# Side-chain recognition between a minibinder and a PEP-CTERM protein

The target was a PEP-CTERM protein-sorting domain-containing protein from Alphaproteobacteria: MPAKAVEVTTNGDFQSGLTGWTSYTTANGTIAENPSMPGAPQPQSASVVSFNTTGSGASNALFLNAGKINGPYNSLPQEGGGVFQTFTTAGGLATFSADIALLYTRTSGTFSLGLMSVLLDGVVMDTFDFGAVSSGPATLRNTLDFTTNLTSGQHTLSLQATRLFAPARGVTSQYFDNVSLDVTAPVPEPSTWAMLILGFVGVGFVAYRRRRGATLAA

The starting binder was a helical miniprotein of 65 residues: GYEGWSKAERREFREILEAILARLDRIYRRVYDANERDGSGAHERALEALEKIMHFIFQNIAAAQ

The predicted pose of the binder on its target:
Amino acid sequence: MPAKAVEVTTNGDFQSGLTGWTSYTTANGTIAENPSMPGAPQPQSASVVSFNTTGSGASNALFLNAGKINGPYNSLPQEGGGVFQTFTTAGGLATFSADIALLYTRTSGTFSLGLMSVLLDGVVMDTFDFGAVSSGPATLRNTLDFTTNLTSGQHTLSLQATRLFAPARGVTSQYFDNVSLDVTAPVPEPSTWAMLILGFVGVGFVAYRRRRGATLAA
Amino acid sequence: GYEGWSKAERREFREILEAILARLDRIYRRVYDANERDGSGAHERALEALEKIMHFIFQNIAAAQ
Repeated sequence: MPAKAVEVTTNGDFQSGLTGWTSYTTANGTIAENPSMPGAPQPQSASVVSFNTTGSGASNALFLNAGKINGPYNSLPQEGGGVFQTFTTAGGLATFSADIALLYTRTSGTFSLGLMSVLLDGVVMDTFDFGAVSSGPATLRNTLDFTTNLTSGQHTLSLQATRLFAPARGVTSQYFDNVSLDVTAPVPEPSTWAMLILGFVGVGFVAYRRRRGATLAA
Repeated sequence: GYEGWSKAERREFREILEAILARLDRIYRRVYDANERDGSGAHERALEALEKIMHFIFQNIAAAQ
């Protein structure tokens, strides 16, 4: 029987706001516009807004303003945050896709635009670095995709935006939409060994009868 | 880069640069706030210069890893 793909994410199209998703920040990151305050207010929350993430029409999308907290300025780590969702699966081949976009409005300056990533169980599975500002304002677009095998049990999917160099006025906006993680359970292989053994036994049995039958018919 | 420096020297240098960068960021935010209140863009060149200086320091922190 053919394996059946199962969508394991809830509300990946964000038509139900943030239902199913939990916001998070990195240690010194922000995800909402709050660049003027030391120790940005916590907890921060992502939001959902109408945006033309794909270039083919506006729809509700996850919205982040990735940045760094006004605490100790730490210029080395990528900082920001995102949202995550925990799901349980029987396991199998997982295929992820998402549309991403980044908007910036400054026409010049020295700042990172953003690094957009999808993580599975804390491991970056795909990422796209939008680089540094050039001429603007602009909306930049791409996709994130991956294929991997999942073990049976609980897993965490995270959508993340981070920036490496993020001075206060270099605000950028990040969008995710059409998030999908389909898991195809492996066709139960009840016994490839059993089927091979039965096939071998069957061939051997037929060969055994033919040797004896051929001798007698001869 | 800083290949001829010891680990301790690179760490000390990074710590100094990080302290400078943090202080410049605080100044930058005050100038940024003044620029927003002014509304005229009178501080735009100062903000651009600070961004370049801060970025240069950031690059040297990374090089001294």

The site lay in the target's loops. From the binder's first helix, L21 and D25 touched target Y73, Y28 met P167 and A168, and Y32 met R169. From the second, E44, L47 and E51 gathered around target R169, while M54, H55 and F58 lay against target F165.

Nothing here was measured; all structures and outcomes were predicted. Each mutant was made from, and compared with, the best design so far, called the template.

## Around the target's arginines

The first mutant combined L47Q and E51W. Binder L47 had rested against target R169, while E51 had formed salt bridges with R106 and R169 and touched P167. The prediction classed the pair as strongly affinity-lowering. No reliable pose emerged, and replacing a carboxylate between two arginines with a bulky indole was a plausible cause.

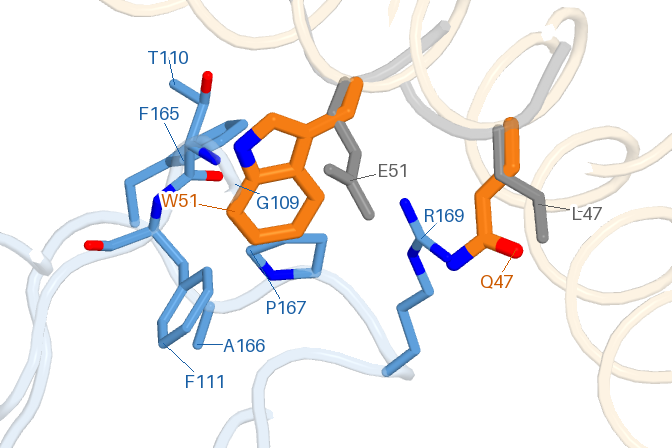
E51W and L47Q are laid onto the template's pose near target F165, P167 and R169, with old side chains gray, new ones orange and target residues blue. Only one of the repeated predictions is pictured each time, with dashes for its possible hydrogen bonds; some don't hold up in repeat predictions, and the text doesn't count them.

E18Q and E48D changed two binder glutamates: E18 had no lasting target contact, and E48 only grazed S108 and R169. Modelling suggested better binding, and this mutant became the template. Q18 remained free, but D48 formed a salt bridge with target R169. The shorter acid may have placed its charge better, although neither mutation was tested alone.

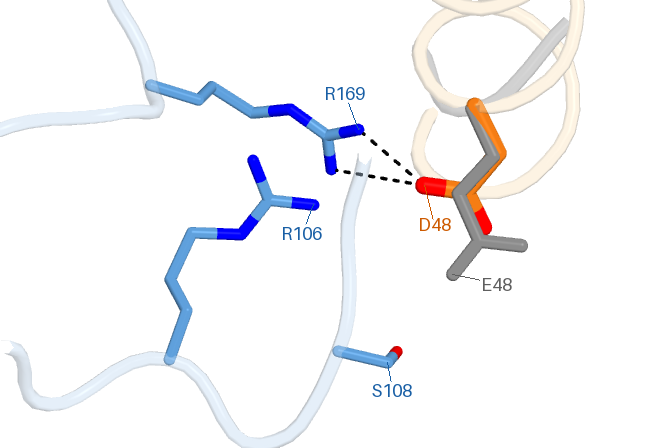
E48D is shown with target R106, S108 and R169.

## The nonpolar contacts and their borders

M54Y and A62M enlarged binder M54, which lay against target Y73 and F165, and A62, which brushed L76. Predicted affinity fell sharply. The complex could not be placed with confidence, perhaps because a rigid ring fitted poorly where flexible methionine had been.

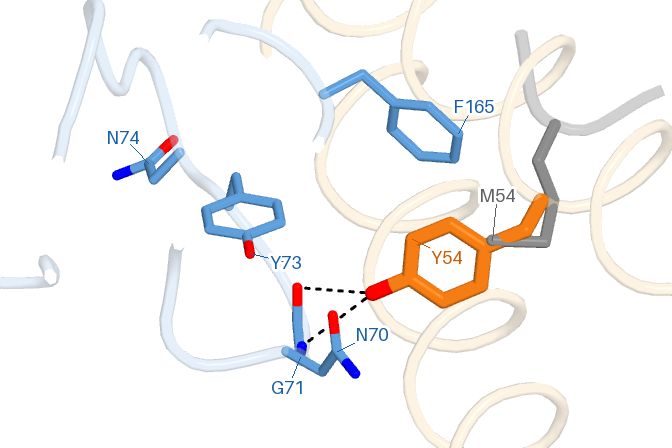
M54Y is shown with target N70, Y73 and F165.

L21M came with Y28F. In this template binder L21 had no steady partner, whereas Y28 touched target P167 and hydrogen-bonded to the R169 backbone. This form was predicted to grip the target far less tightly. It gave no dependable pose; losing the tyrosine hydroxyl may have mattered, but L21M could also have contributed.

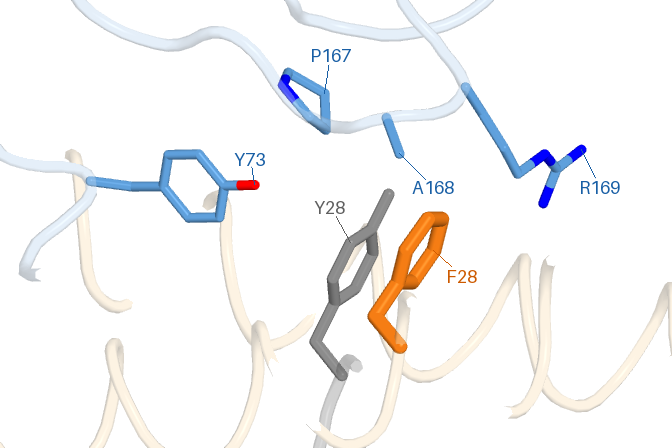
Y28F is shown with target P167, A168 and R169.

L47E and F58H altered the binder leucine beside target R169 and the phenylalanine against L76, L164 and F165. The mutant was expected to lose affinity. In a shifted pose, E47 paired with R169, and H58 touched K68, Y73, L164 and F165. The first helix gained contacts, but binder E44, D48 and E51 all lost their bridges to R169, suggesting that the added acid displaced existing partners.

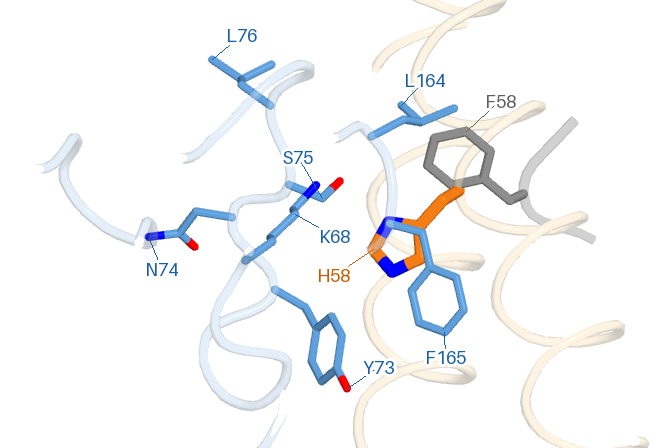
F58H is shown with target K68, Y73, L164 and F165.

M54T and F58E made both of these binder neighbours of target F165 more polar. The computed verdict was a large loss of affinity. No trustworthy pose remained, possibly because a short alcohol and a carboxylate covered the nonpolar patch poorly.

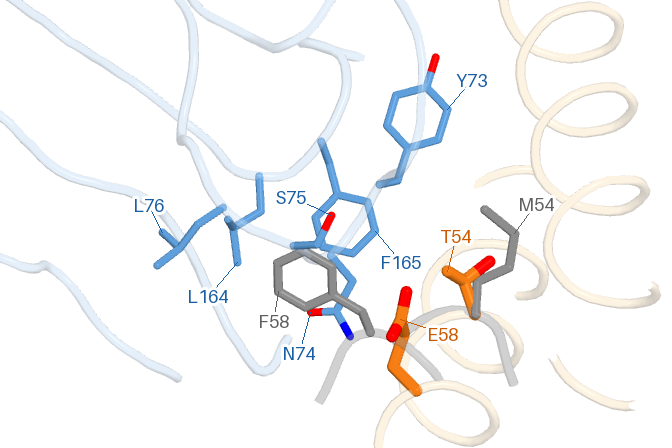
M54T and F58E are shown with target Y73, L76, L164 and F165.

Y28N and D48W replaced the binder ring on target P167 and an acid paired with R169. The calculation marked the mutant as severely affinity-lowering. Neither new residue held a steady contact, the pose moved, and binder E51 lost its bridge to R169. Both helices appeared to have lost a support.

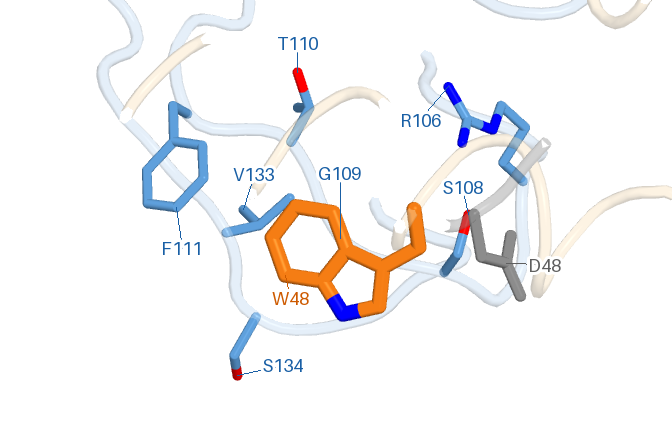
D48W is shown with target R106, S108, T110 and F111.

L21V and L47V shortened two binder leucines, of which only L47 steadily touched the target, at R169. Modelling suggested much poorer binding. V47 still reached R169; elsewhere, binder R29 and H55 gained contacts and Q65 left target L76. These changes did not explain the loss, though valine's low helix propensity might have played a part.

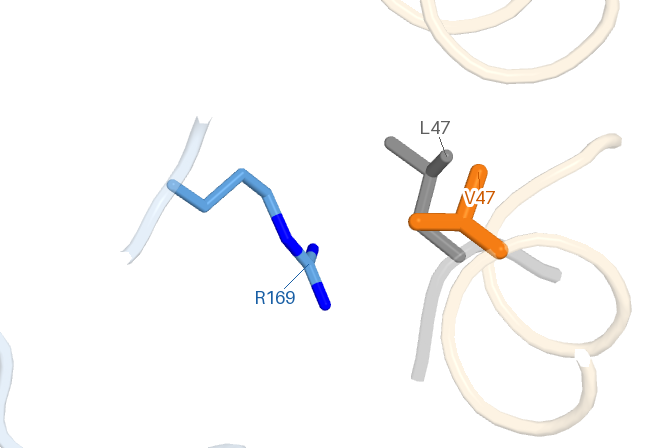
L47V is shown with target R169.

M54Y was then made alone, at the binder position against target Y73 and F165. Predicted affinity was again far down. No credible pose was found, so tyrosine sufficed for the damage without A62M, probably by crowding the two target rings.

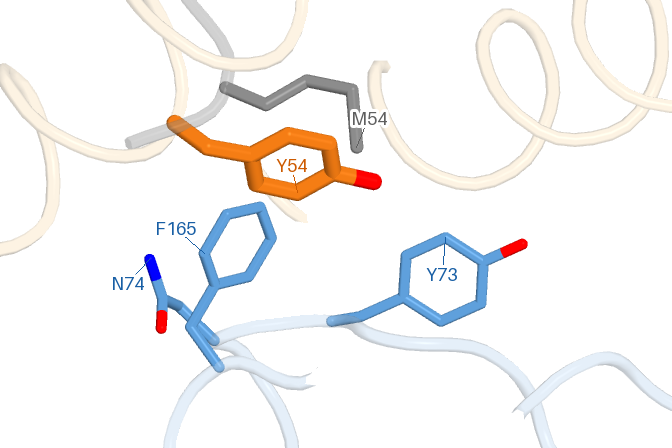
M54Y is shown with target Y73, N74 and F165.

## The charged centre and target Y73

E51V removed the binder carboxylate that bridged target R106 and R169. This form was modelled as holding the target far more weakly. It lacked a reliable pose, consistent with a need for negative charge between the arginines.

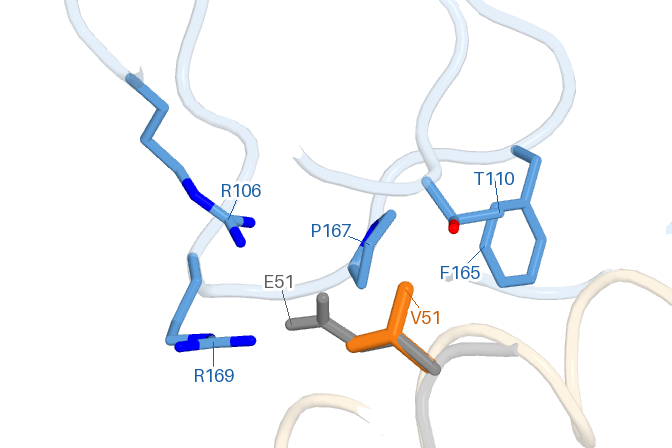
E51V is laid onto the template's pose near target R106, P167 and R169.

D25S and E51P changed the same bridging glutamate along with binder D25, which hydrogen-bonded to target Y73. The mutant was expected to lose much of its affinity. Its placement was uncertain. Besides removing the charge, proline could have disrupted the second helix.

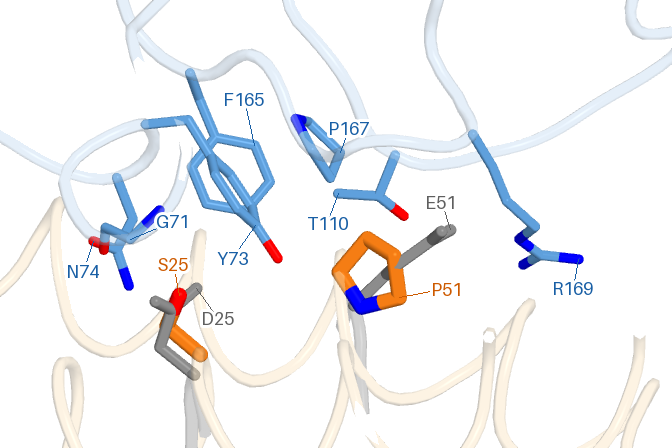
D25S and E51P are laid onto the template's pose near target Y73, P167 and R169.

D25F and E51Q put a ring in place of the binder's partner for Y73 and an amide in place of its arginine-bridging acid. The computed reading was a steep drop in affinity, with no well-defined pose. Glutamine's similar shape seemed no substitute for charge, although D25F clouded that inference.

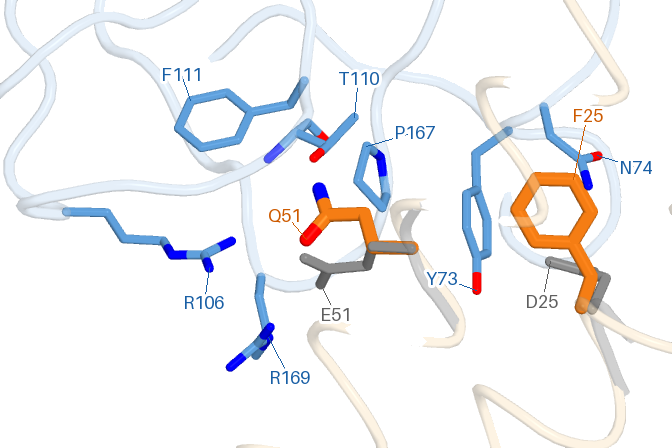
D25F and E51Q are laid onto the template's pose near target Y73, R106 and R169.

L47A trimmed the binder leucine lying along target R169. The prediction classed it as probably affinity-lowering, and the template was kept. A47 still touched the arginine but presumably covered less of its aliphatic stem.

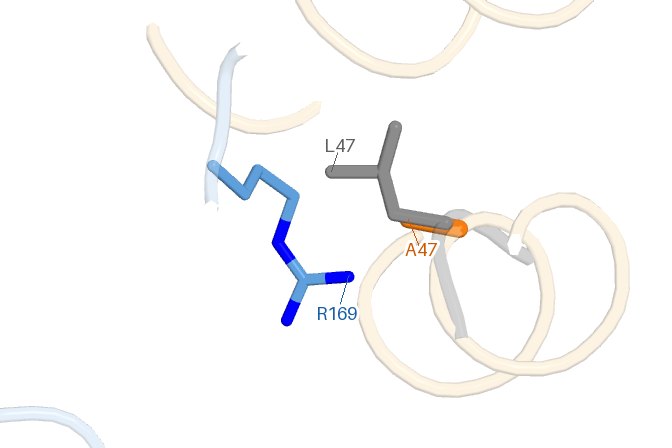
L47A is shown with target R169.

## The flanks of the site

F58V reduced the binder side chain against target L76, L164 and F165. Modelling suggested better binding, and the mutant became the template. V58 touched only L164, while binder A62 gained target P77 and E51 gained F165; packing of D25 on Y73 and Q65 on L76 was lost. A smaller nonpolar residue may have let the helix settle more favourably.

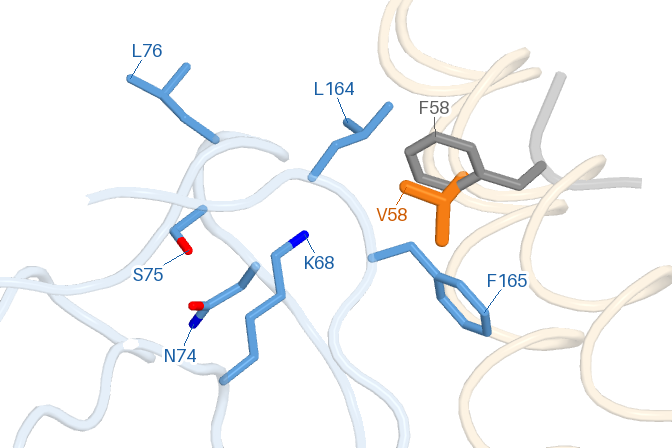
F58V is shown with target L76, L164 and F165.

L47V and Q65D changed the binder leucine on target R169 and the terminal glutamine, now on P77. Predicted affinity dropped steeply. V47 kept its contact and D65 had none, while binder K52 and H55 gained contacts around target T110. Both mutants containing L47V fared badly, which cast suspicion on that valine without isolating it.

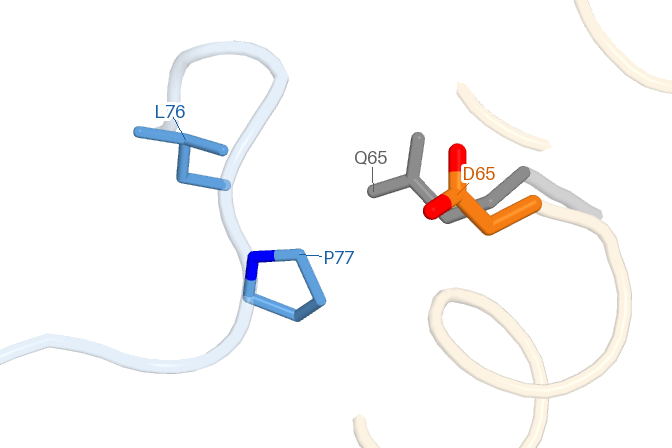
Q65D is shown with target L76 and P77.

D48Y exchanged a binder acid paired with target R169 for an aromatic residue. This form was predicted to grip much less tightly. Y48 lay against target G109, and binder E51 lost its contact with F165. New contacts from binder H55 to target T110 and F111 apparently could not repay the missing salt bridge.

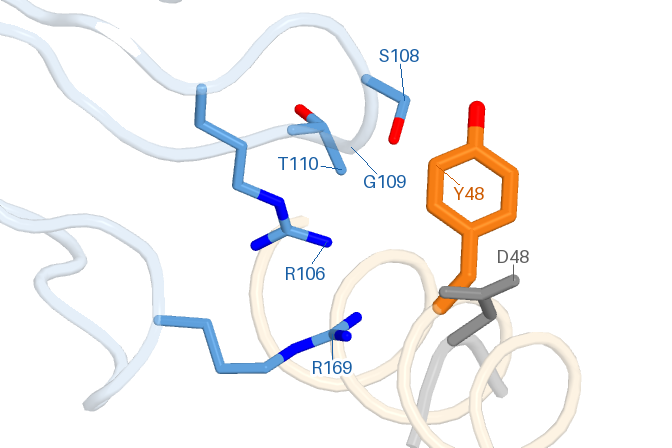
D48Y is shown with target R106, G109 and R169.

R29M and I53T altered binder R29, which touched target P38, and I53, which had no stable target contact. The mutant was expected to gain affinity and became the template. M29 spread over target M37, P38 and A168; binder Q18 gained a hydrogen bond to the S75 backbone, and L21 lost a contact with Y73. Methionine plausibly suited this nonpolar patch better than arginine, but I53T may have shared the credit.

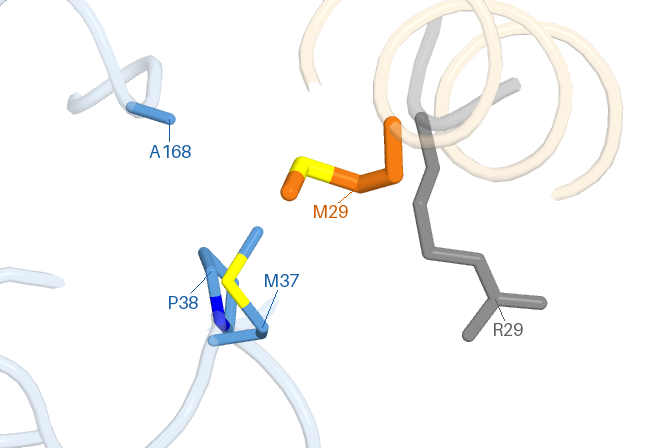
R29M is shown with target M37, P38 and A168.

## The whole interface

The best design carried E18Q, R29M, E48D, I53T and F58V, and was predicted to bind far better than the start: GYEGWSKAERREFREILQAILARLDRIYMRVYDANERDGSGAHERALDALEKTMHFIVQNIAAAQ

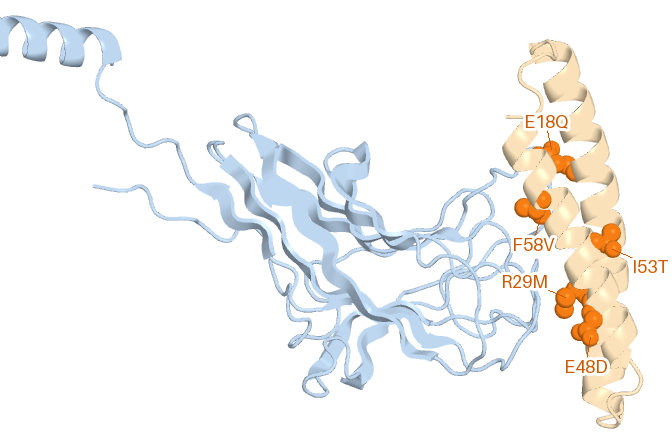
The final complex is shown with the target pale blue, the binder pale orange and side chains that differ from the start as orange spheres.

The predictions favoured an acidic cluster facing target R106 and R169. Binder D48 and E51 bridged both arginines in the final model, with E44 also reaching R169, and single mutations supported keeping the acids at 48 and 51. Around them, the preferred binder had leucine at 47, flexible methionine at 54 against target F165, and compact valine at 58 against L164. Tyrosine at 28 and methionine at 29 were also favoured, on evidence from paired mutations only.

The predictions argued against neutralising binder position 48 or 51 and against tyrosine at 54. Less certainly, they disfavoured polar residues at 54 and 58, and shorter or polar ones at 47.